A patch that mixes lysines and arginines with oily side chains poses a double chemical problem: a binder has to cover the hydrophobic surface without burying charges that have no partner. The site here is such a patch, mostly helical, on a Crp/Fnr family transcriptional regulator, and the binder is an antibody Fv. All structures and changes in binding described here come from computation, not from measurement.

Target sequence: MKEHVEKIRVLIENFDEETLRTLDSITTVLDLKKGELLLQQGEVCRKSYQLVSGVARKFFISEKKEITTEFFFKDDVAISFKSYLYQKPSAEIIECITDVQVEAVDYVSFEQIKRQNPQLMEYDILLTELYNIWLEDRLFDFHVLSAKERYLSLLKKSPEYFHHIKLTHIASYLGISLETLSRIRAKI

Starting design: VH: QVQLLQGGAGLLKPSETLSLTCAVYGGSVSDLVWSWIRQPPGKGLEWIGEINPDGDTYYNPSLESRISISVDTSKNQVFLRVRFVTAADTAVYFCSGAVYDPEEQSVKEIWGQGTMVTVSS VL: DIVMTQSPLSLPVTPGEPASISCRSSQSLLDSDGFDFVVWYLQKPGQAPHLLIYLVDLRASGVPGRFSGSGSGTDFTLKISRVEVEDVGVYYCMQFLEGSSTFGQGTKLEIK

In silico complex, binder last:
Amino acid sequence: MKEHVEKIRVLIENFDEETLRTLDSITTVLDLKKGELLLQQGEVCRKSYQLVSGVARKFFISEKKEITTEFFFKDDVAISFKSYLYQKPSAEIIECITDVQVEAVDYVSFEQIKRQNPQLMEYDILLTELYNIWLEDRLFDFHVLSAKERYLSLLKKSPEYFHHIKLTHIASYLGISLETLSRIRAKI
Amino acid sequence: QVQLLQGGAGLLKPSETLSLTCAVYGGSVSDLVWSWIRQPPGKGLEWIGEINPDGDTYYNPSLESRISISVDTSKNQVFLRVRFVTAADTAVYFCSGAVYDPEEQSVKEIWGQGTMVTVSS
Amino acid sequence: DIVMTQSPLSLPVTPGEPASISCRSSQSLLDSDGFDFVVWYLQKPGQAPHLLIYLVDLRASGVPGRFSGSGSGTDFTLKISRVEVEDVGVYYCMQFLEGSSTFGQGTKLEIK
């Protein structure tokens, strides 16, 4: 993952002026309040949202429970990937859990400019590869690590989650109950 | 660095109400779970109860009818009240809290100094 | 009420020798998420207790590596690989599974 983040950083630094102008021409800045949705359940994910500031989460509802799959911080791209790629209704919801500023880019517009711009094509490929690596690691952790090991791994690797995110959302993300997480926090 | 300073009356008569305070320095009383524990002279520890950041309280079932734990955010203090005390309530009373240390990226437990409470016979 | 039973209650040890303290709960401390809700404390003479081990086997900050914990379900053990004079005090296990907490009776560790 670290190598892909570095490749993306270098690529962005080397965007030519035409690339920057073209991307800017299809980008809209949005400001949202805590609790507002970037994507509702059943809505088609027509845009990608890169966070400029704040925190958002992606979740779905199963058996009347919210299951948080992802958090988005500064520079992360908030997206319901299957819905975005296929332009079909999303089973997932994207919610601002703080006040948020995003840069929004329309799917159709980005697909059009990407075909004509090698730098944007490479950017899209690197982002998709990074996300795939992240998904593989997360899937592996759920199969290999105990709930205790996942909690300790999160605390070590991403302590900022515990500063900015409600315990209920962290518990959902780890696949443990709020009751368990609250008790762990009370004694640790 | 968070520190806890305990206060309150140390000598009571039977049937009076025990009132203890725990003042929090270097942190916010609203951010943590606060617990009260007591220790009768020469005996082991007994958990009394706790209060979480949401204001929910949990009490030792054997004491539940007589105790209350509360927080005063304006004074940055935690309180314990034990009603209808008897000689069996004679003990050292401790407050404790778990704090997150962002510098060490760890949770540590901080304890008050203890308050000796004696209930006359 | 979950009862926590410690053994032994008194533990005289020669410095440099190992020590082992057992804690048994009246019901399983393992919750549905796979956590065992037990901690160990040391209370040195004249002091408030301090945390040694949490969640069975995790050492608290500043606790020497000679302290270790193990166990699952109803049976838990604290071990000291080589006792030092500074380890004198009373050791308590505590459960915190469901809404309330319970201490064991304490194990007094003394130097022979």
């Amino acid at each position: 993952m670290k190598e892909h983040v570095e490749k993306i950083r270098v690529l962005i630094e080397n965007f030519d002026e035409e690339t920057l102008r073209t991307l800017d021409s299809i980008t809209t800045v949005l400001d949202l309040k805590k609790g507002e949705l970037l994507l509702q359940q059943g809505e088609v994910c027509r845009k990608s949202y890169q966070l400029v500031s704040g925190v958002a989460r992606k979740f779905f509802i199963s058996e009347k429970k919210e299951i948080t799959t992802e958090f988005f911080f500064k520079d992360d791209v908030a997206i319901s990937f299957k819905s975005y790629l296929y332009q079909k209704p999303s089973a997932e919801i994207i919610e601002c859990i703080t006040d948020v500023q995003v840069e929004a880019v329309d799917y159709v517009s980005f697909e059009q400019i990407k075909r004509q711009n090698p730098q944007l094509m490479e950017y899209d490929i690197l982002l998709t590869e990074l996300y795939n690596i992240w998904l593989e690691d997360r899937l592996f952790d759920f199969h290999v690590l105990s709930a205790k090991e996942r909690y300790l791994s999160l605390l070590k690797k991403s302590p900022e989650y515990f500063h900015h995110i409600k315990l209920t959302h962290i518990a959902s993300y780890l696949g443990i109950s709020l009751e368990t997480l609250s008790r762990i926090r009370a004694k640790i | 660095q968070v520190q806890l300073l305990q206060g309150g009356a140390g000598l009571l008569k039977p049937s009076e109400t025990l009132s203890l305070t725990c003042a929090v320095y270097g942190g916010s009383v609203s951010d943590l779970v606060w617990s009260w524990i007591r220790q009768p002279p020469g005996k082991g520890l007994e958990w009394i109860g706790e209060i979480n950041p949401d204001g929910d309280t949990y009490y030792n079932p054997s004491l539940e009818s007589r105790i209350s734990i509360s927080v005063d955010t304006s004074k940055n203090q935690v309180f314990l009240r034990v009603r209808f005390v008897t000689a069996a309530d004679t003990a050292v009373y401790f407050c404790s809290g778990a704090v997150y240390d962002p510098e060490e990226q760890s949770v540590k437990e901080i304890w008050g100094q203890g308050t000796m409470v004696t209930v006359s016979s | 009420d979950i009862v926590m039973t410690q053994s032994p209650l008194s533990l005289p040890v020669t410095p440099g020798e190992p020590a082992s303290i057992s804690c048994r709960s009246s019901q399983s401390l393992l919750d549905s998420d796979g956590f065992d809700f037990v901690v160990w404390y040391l209370q040195k003479p004249g002091q408030a207790p301090h945390l040694l081990i949490y969640l069975v086997d995790l050492r608290a900050s500043g606790v020497p590596g000679r302290f270790s914990g193990s166990g699952s379900g109803t049976d838990f053990t604290l071990k000291i690989s080589r006792v030092e004079v500074e380890d004198v005090g009373v050791y308590y296990c505590m459960q915190f599974l469901e809404g309330s907490s319970t201490f064991g009776q304490g194990t007094k560790l003394e130097i022979k």

H: and L: mark the binder's heavy and light chains, and residues without a prefix belong to the target. Numbering runs sequentially along each chain. Each trial is built on and compared with the template, the best design so far. The first template is the starting design, which has no reliable modelled position on the target.

Problem: In which direction does H:Glu50Asn move binding to the target?

Solution: Upward: predicted binding improves, and the swap enters the template. Replacing this CDR-H2 acid with a shorter, neutral amide lets the antibody settle into a pose. H:Asn50 only grazes Lys187, however, too little contact to explain the gain.

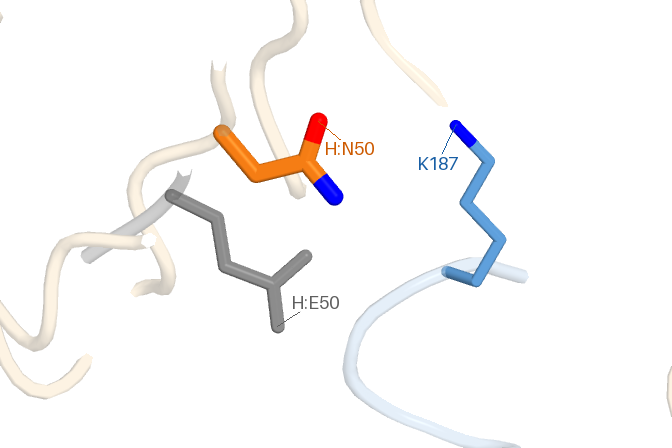
H:Glu50Asn beside Lys187, with the old side chain in gray, the new one in orange and target residues in blue. These views use one predicted model apiece and draw its polar contacts as dashes; the discussion ignores those that don't recur across predictions.

Problem: If L:Ser101Ile were made, would binding suffer?

Solution: Yes, it is predicted to suffer, so the serine stays. Neither side chain keeps steady contact with the target from this CDR-L3 position, and L:Phe96 even gains packing against Arg183. The contacts leave the decline unexplained.

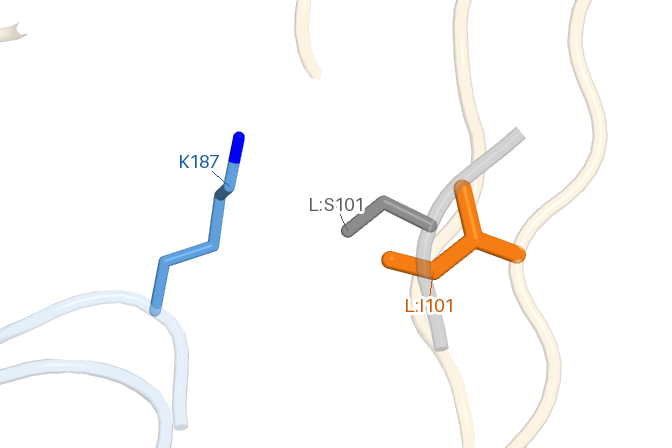
L:Ser101Ile, shown with Lys187.

Problem: Would L:Leu97Arg make the binder better?

Solution: Probably not; predicted binding looks about the same, and the template is unchanged. The CDR-L3 leucine rests against Arg183. Arginine makes a backbone hydrogen bond there but brings two positive charges together, while L:Asp31 loses its salt bridge to Arg183. Gain and cost may cancel.

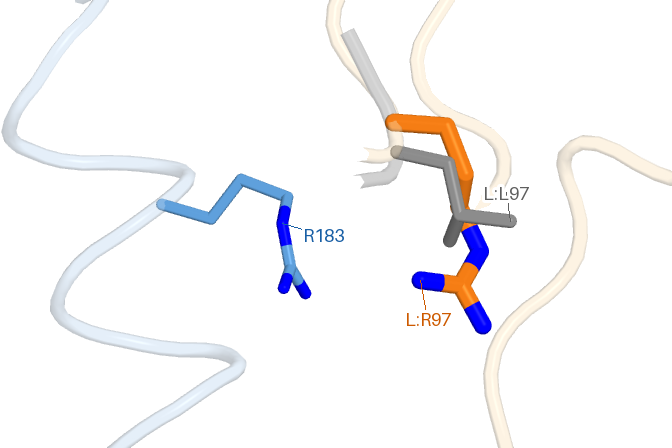
L:Leu97Arg, shown with Arg183.

Problem: Does L:Asp31Tyr leave binding unchanged?

Solution: No, predicted binding drops sharply, and the swap is discarded. In CDR-L1, the aspartate packs against Thr180, hydrogen-bonds to it and forms a salt bridge with Arg183. With tyrosine, no dependable pose emerges. A large neutral ring presumably cannot replace a compact acid serving both residues.

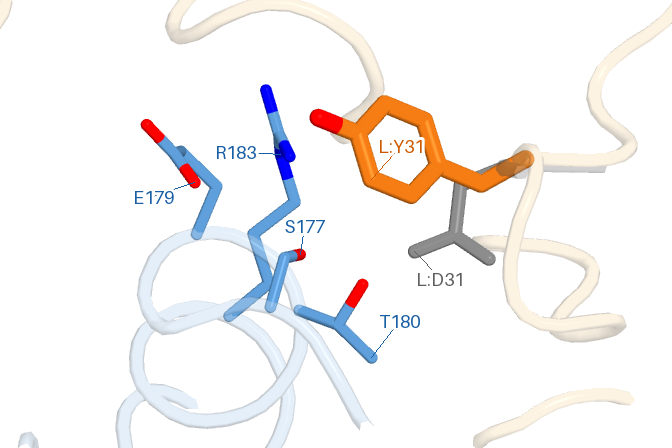
L:Asp31Tyr, shown with Ser177, Glu179, Thr180 and Arg183.

Problem: Should I expect L:Leu55Tyr to boost binding?

Solution: No, expect a steep decline; the template keeps its leucine. This CDR-L2 residue makes a backbone hydrogen bond with Lys148 and nestles against Ile188. The tyrosine variant cannot be placed with confidence, which suggests that the ring is too bulky for the space.

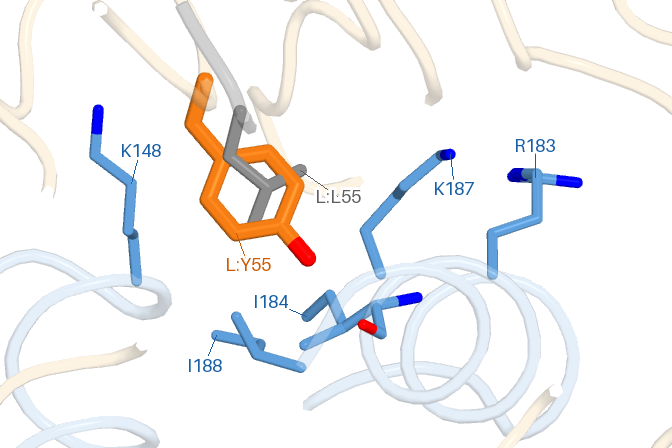
L:Leu55Tyr, shown with Lys148, Ile184, Lys187 and Ile188.

Problem: Does combining L:Asp33Glu with L:Tyr54Glu compromise binding relative to the template?

Solution: Yes, severely in the prediction, and neither swap is kept. L:Asp33 in CDR-L1 hydrogen-bonds to Thr180 and to the side chain and backbone of Ser177, and packs against Ile176 and Thr180. The framework residue L:Tyr54 lies against Ile188. The variant has no reliable pose. A longer acid might overshoot its partners, and a charge might suit Ile188 poorly, but the trial cannot separate the two.

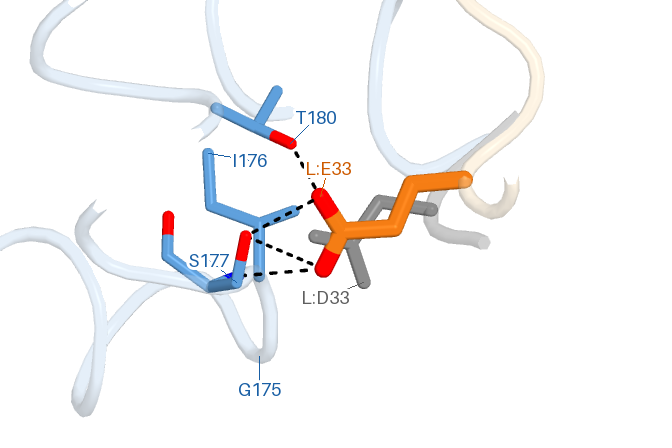
L:Asp33Glu, shown with Gly175, Ile176, Ser177 and Thr180.

Problem: Which way does binding move with H:Ala98Tyr and H:Tyr100Ile together?

Solution: Far downward, by prediction, so the template stands. In CDR-H3, the alanine just brushes Lys187 and the tyrosine packs against Leu155. After the swaps, the pose becomes uncertain. Crowding near Lys187, lost cover over Leu155 or both could be responsible.

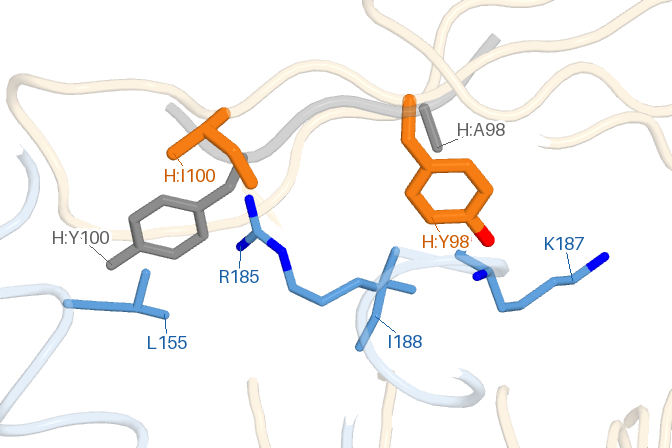
H:Ala98Tyr and H:Tyr100Ile laid onto the template's pose, with Leu155, Arg185, Lys187 and Ile188.

Problem: If L:Asp33Ser and L:Met94Trp were made, would binding suffer?

Solution: Yes, it is expected to suffer badly, and both are dropped. The template has the aspartate bonded to Ser177 and Thr180 and the CDR-L3 methionine against Lys187; the variant finds no convincing pose. Serine may not sustain that network, and rigid tryptophan may not fit where flexible methionine does. Neither can be blamed individually.

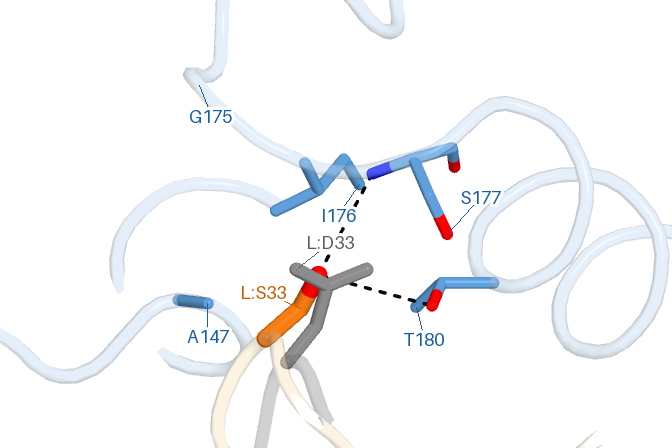
L:Asp33Ser, shown with Ile176, Ser177 and Thr180.

Problem: Would L:Tyr54Asn make the binder better?

Solution: Probably not; predicted binding looks far worse, and the tyrosine remains. Changing this framework position alone is enough to unsettle the pose. Asparagine, like the glutamate tried earlier, offers little nonpolar surface, so Ile188 seems to need the cover that the ring provides.

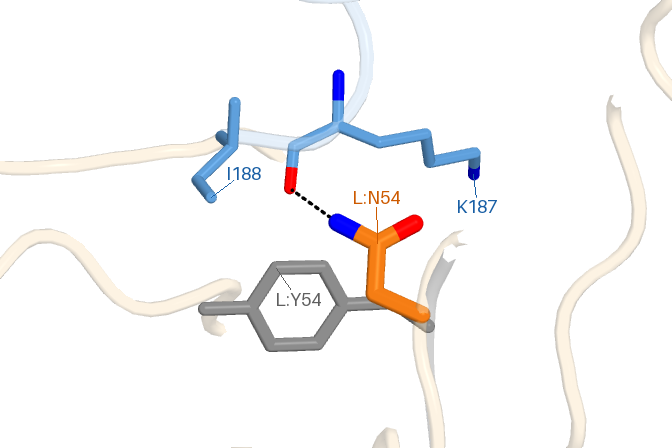
L:Tyr54Asn, shown with Lys187 and Ile188.

Problem: Does L:Phe96Trp leave binding unchanged?

Solution: No, computed binding goes down, and the template retains phenylalanine. Both rings pack against Lys187 from CDR-L3, so no lost contact accounts for the result. The larger indole may simply fit less comfortably along the lysine.

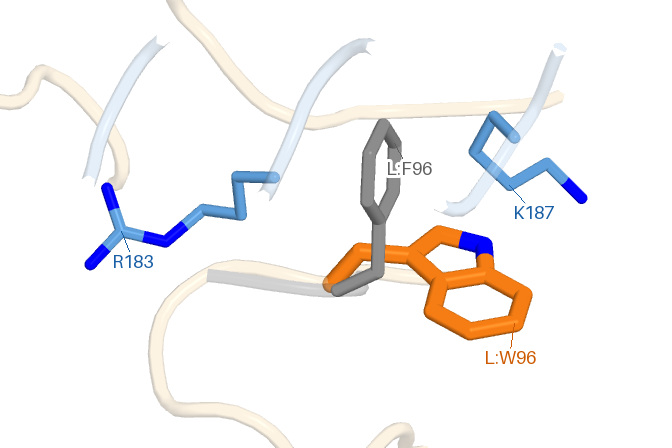
L:Phe96Trp, shown with Arg183 and Lys187.

Problem: Should I expect H:Pro53Arg to boost binding?

Solution: Yes, a boost is likely, and the swap joins H:Asn50 in the template. The CDR-H2 proline has no lasting contact with the target, whereas arginine reaches the backbone of Ile188 and hydrogen-bonds to it. That bond apparently outweighs the cost of approaching the positive Arg185.

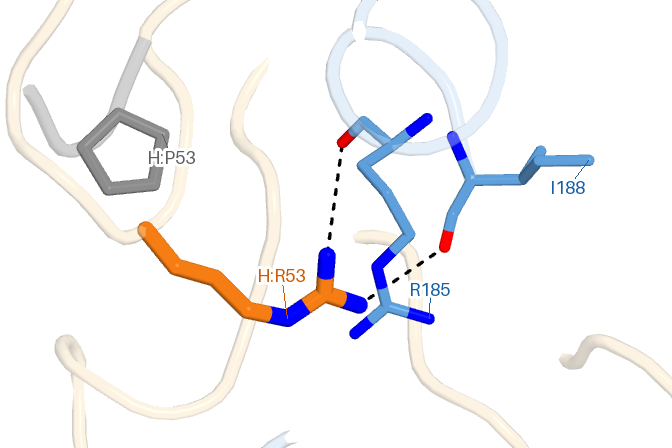
H:Pro53Arg, shown with Arg185 and Ile188.

Problem: Does L:Ser101Asp compromise binding relative to the template?

Solution: No, it roughly matches the template in predicted binding and is not adopted. Unlike serine, aspartate engages the target, forming a salt bridge with Lys187. But that lysine loses its salt bridge to H:Glu109 and its hydrogen bond to L:Tyr41. It seems merely to exchange partners.

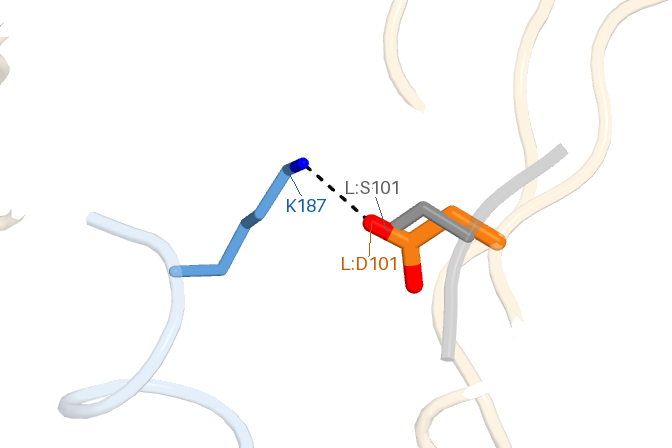
L:Ser101Asp, shown with Lys187.

Problem: In which direction do H:Gln105Gly and L:Leu58Val together move binding?

Solution: Upward: modelled binding improves, and both enter the template. Each gives up contacts. In CDR-H3, glycine loses the glutamine's hydrogen bond and packing with Lys156. In CDR-L2, leucine lies against Lys148 and Leu152, while valine only skims Leu152. Meanwhile, L:Phe35 gains packing against Tyr151 and Ile176. Trimming the edge may let this ring seat more fully, though neither swap can take the credit alone.

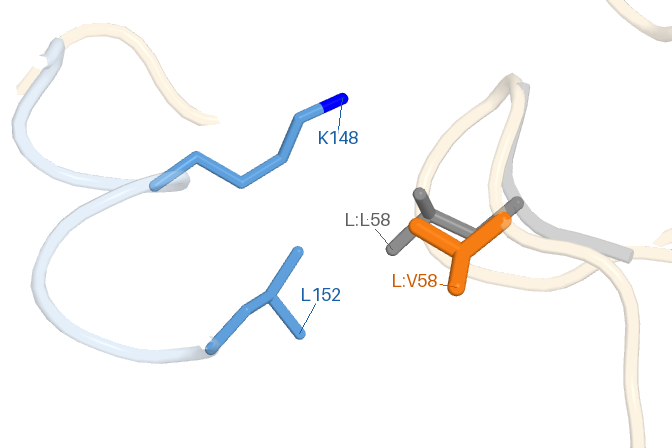
L:Leu58Val, shown with Lys148 and Leu152.

Problem: If H:Asn50Glu and H:Arg53Pro were made, would binding suffer?

Solution: Yes, predicted binding suffers greatly, so asparagine and arginine stay. Restoring the original residues removes two hydrogen bonds to the target's backbone, from H:Asn50 to Ala186 and from H:Arg53 to Ile188. Glutamate hardly reaches Ala186, and proline makes no steady contact. Packing also disappears between H:Val33 and Lys187, H:Tyr58 and Ala186, and L:Phe35 and Tyr151, suggesting that the pair steadies the wider interface.

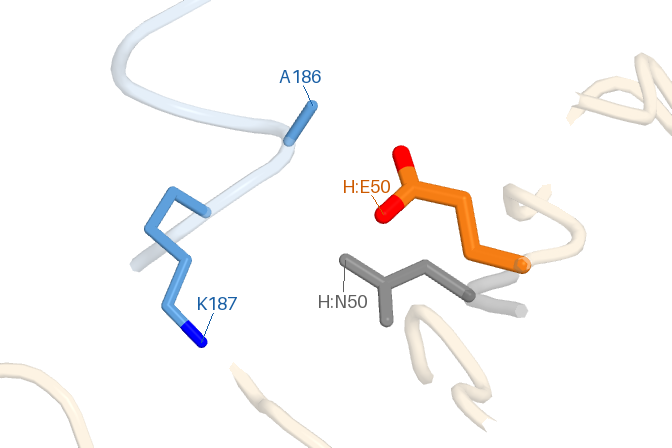
H:Asn50Glu, shown with Ala186 and Lys187.

Problem: Would L:Leu97Arg make the current template better?

Solution: Probably not; predicted binding again looks unchanged, and leucine is retained. Arginine once more trades packing against Arg183 for a backbone hydrogen bond and a nearby like charge. This time the contact lost elsewhere is between L:Phe37 and Ile184. The new bond seems only to offset its costs.

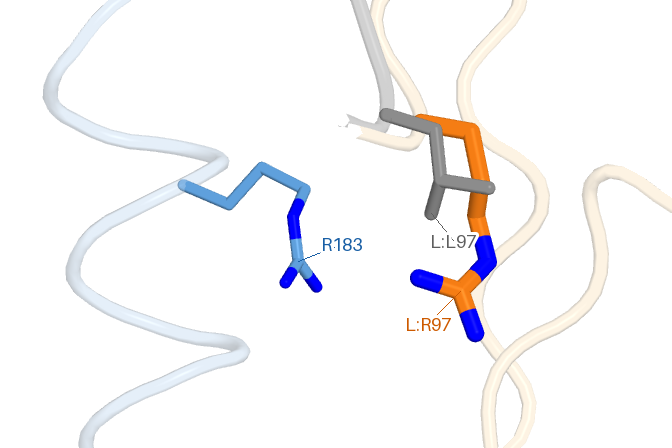
L:Leu97Arg in the current template, shown with Arg183.

Problem: Does L:Ser101Asp leave the current template's binding unchanged?

Solution: Yes, essentially unchanged in the prediction, so serine stays. The new salt bridge to Lys187 again comes at the expense of that lysine's bonds with H:Glu109 and L:Tyr41, although L:Phe96 picks up packing against Arg183. An extra acid appears to add little where a charge already has partners.

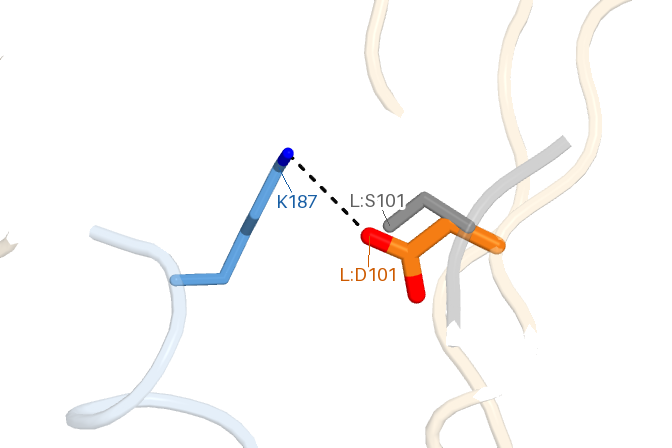
L:Ser101Asp in the current template, shown with Lys187.

Problem: Should I expect L:Phe37Tyr to boost binding?

Solution: No, expect a large decline; the swap is left out. The CDR-L1 phenylalanine packs against Arg183 and Ile184, and adding a single hydroxyl leaves no trustworthy pose. The ring's tip probably sits where there is no room, or no partner, for a polar group.

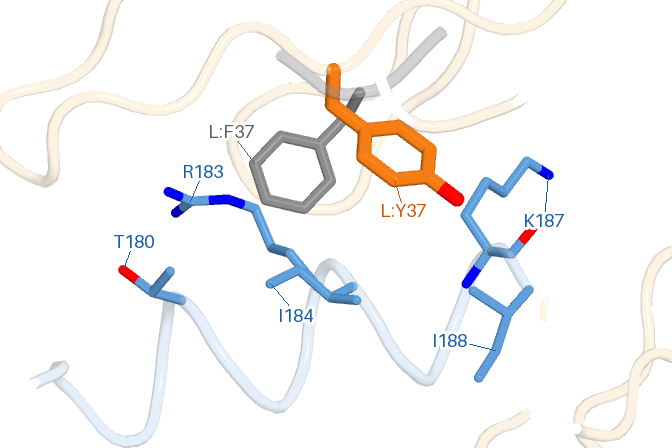
L:Phe37Tyr, shown with Thr180, Arg183, Ile184, Lys187 and Ile188.

The best design overall carries H:Glu50Asn, H:Pro53Arg, H:Gln105Gly and L:Leu58Val. It is predicted to bind far better than the starting design, with moderate confidence in the modelled interface.

Final design: VH: QVQLLQGGAGLLKPSETLSLTCAVYGGSVSDLVWSWIRQPPGKGLEWIGNINRDGDTYYNPSLESRISISVDTSKNQVFLRVRFVTAADTAVYFCSGAVYDPEEGSVKEIWGQGTMVTVSS VL: DIVMTQSPLSLPVTPGEPASISCRSSQSLLDSDGFDFVVWYLQKPGQAPHLLIYLVDVRASGVPGRFSGSGSGTDFTLKISRVEVEDVGVYYCMQFLEGSSTFGQGTKLEIK

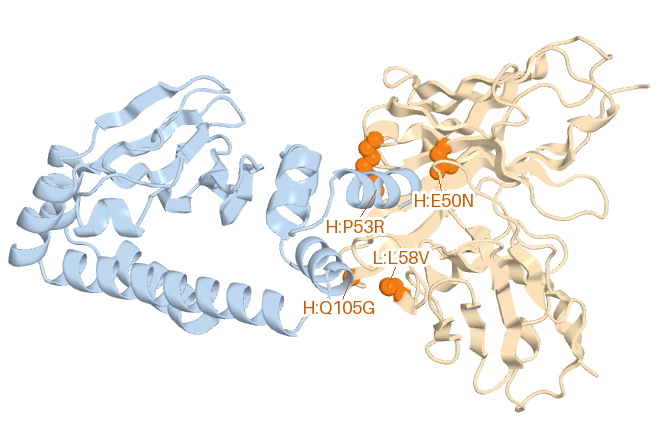
The whole final complex, with the target in pale blue, the binder in pale orange and side chains that differ from the start as orange spheres.

The predictions favor a binder that gives the target's basic residues acidic partners: L:Asp31 for Arg183, H:Glu109 for Lys187 and L:Asp57 for Lys148. L:Asp33 bonds to Ser177 and Thr180, though it is never varied alone. Near the end of the target chain, they favor H:Asn50 and H:Arg53, which hydrogen-bond to the backbone of Ala186 and Ile188.

The nonpolar surface appears to want closely fitted side chains: L:Phe35 across Tyr151, Ile176 and Ile184, L:Phe37 against Arg183 and Ile184, L:Tyr54 and L:Leu55 against Ile188, and L:Phe96 along Lys187. Small residues at H:105 and L:58 are favored as a pair.

The predictions argue against enlarging L:Leu55, L:Phe37 or L:Phe96, replacing L:Asp31 or L:Ser101 with a bulkier, less polar residue, and trading the L:Tyr54 ring for a small polar group. A new bond to Arg183 or Lys187 brings no expected gain when it displaces existing contacts.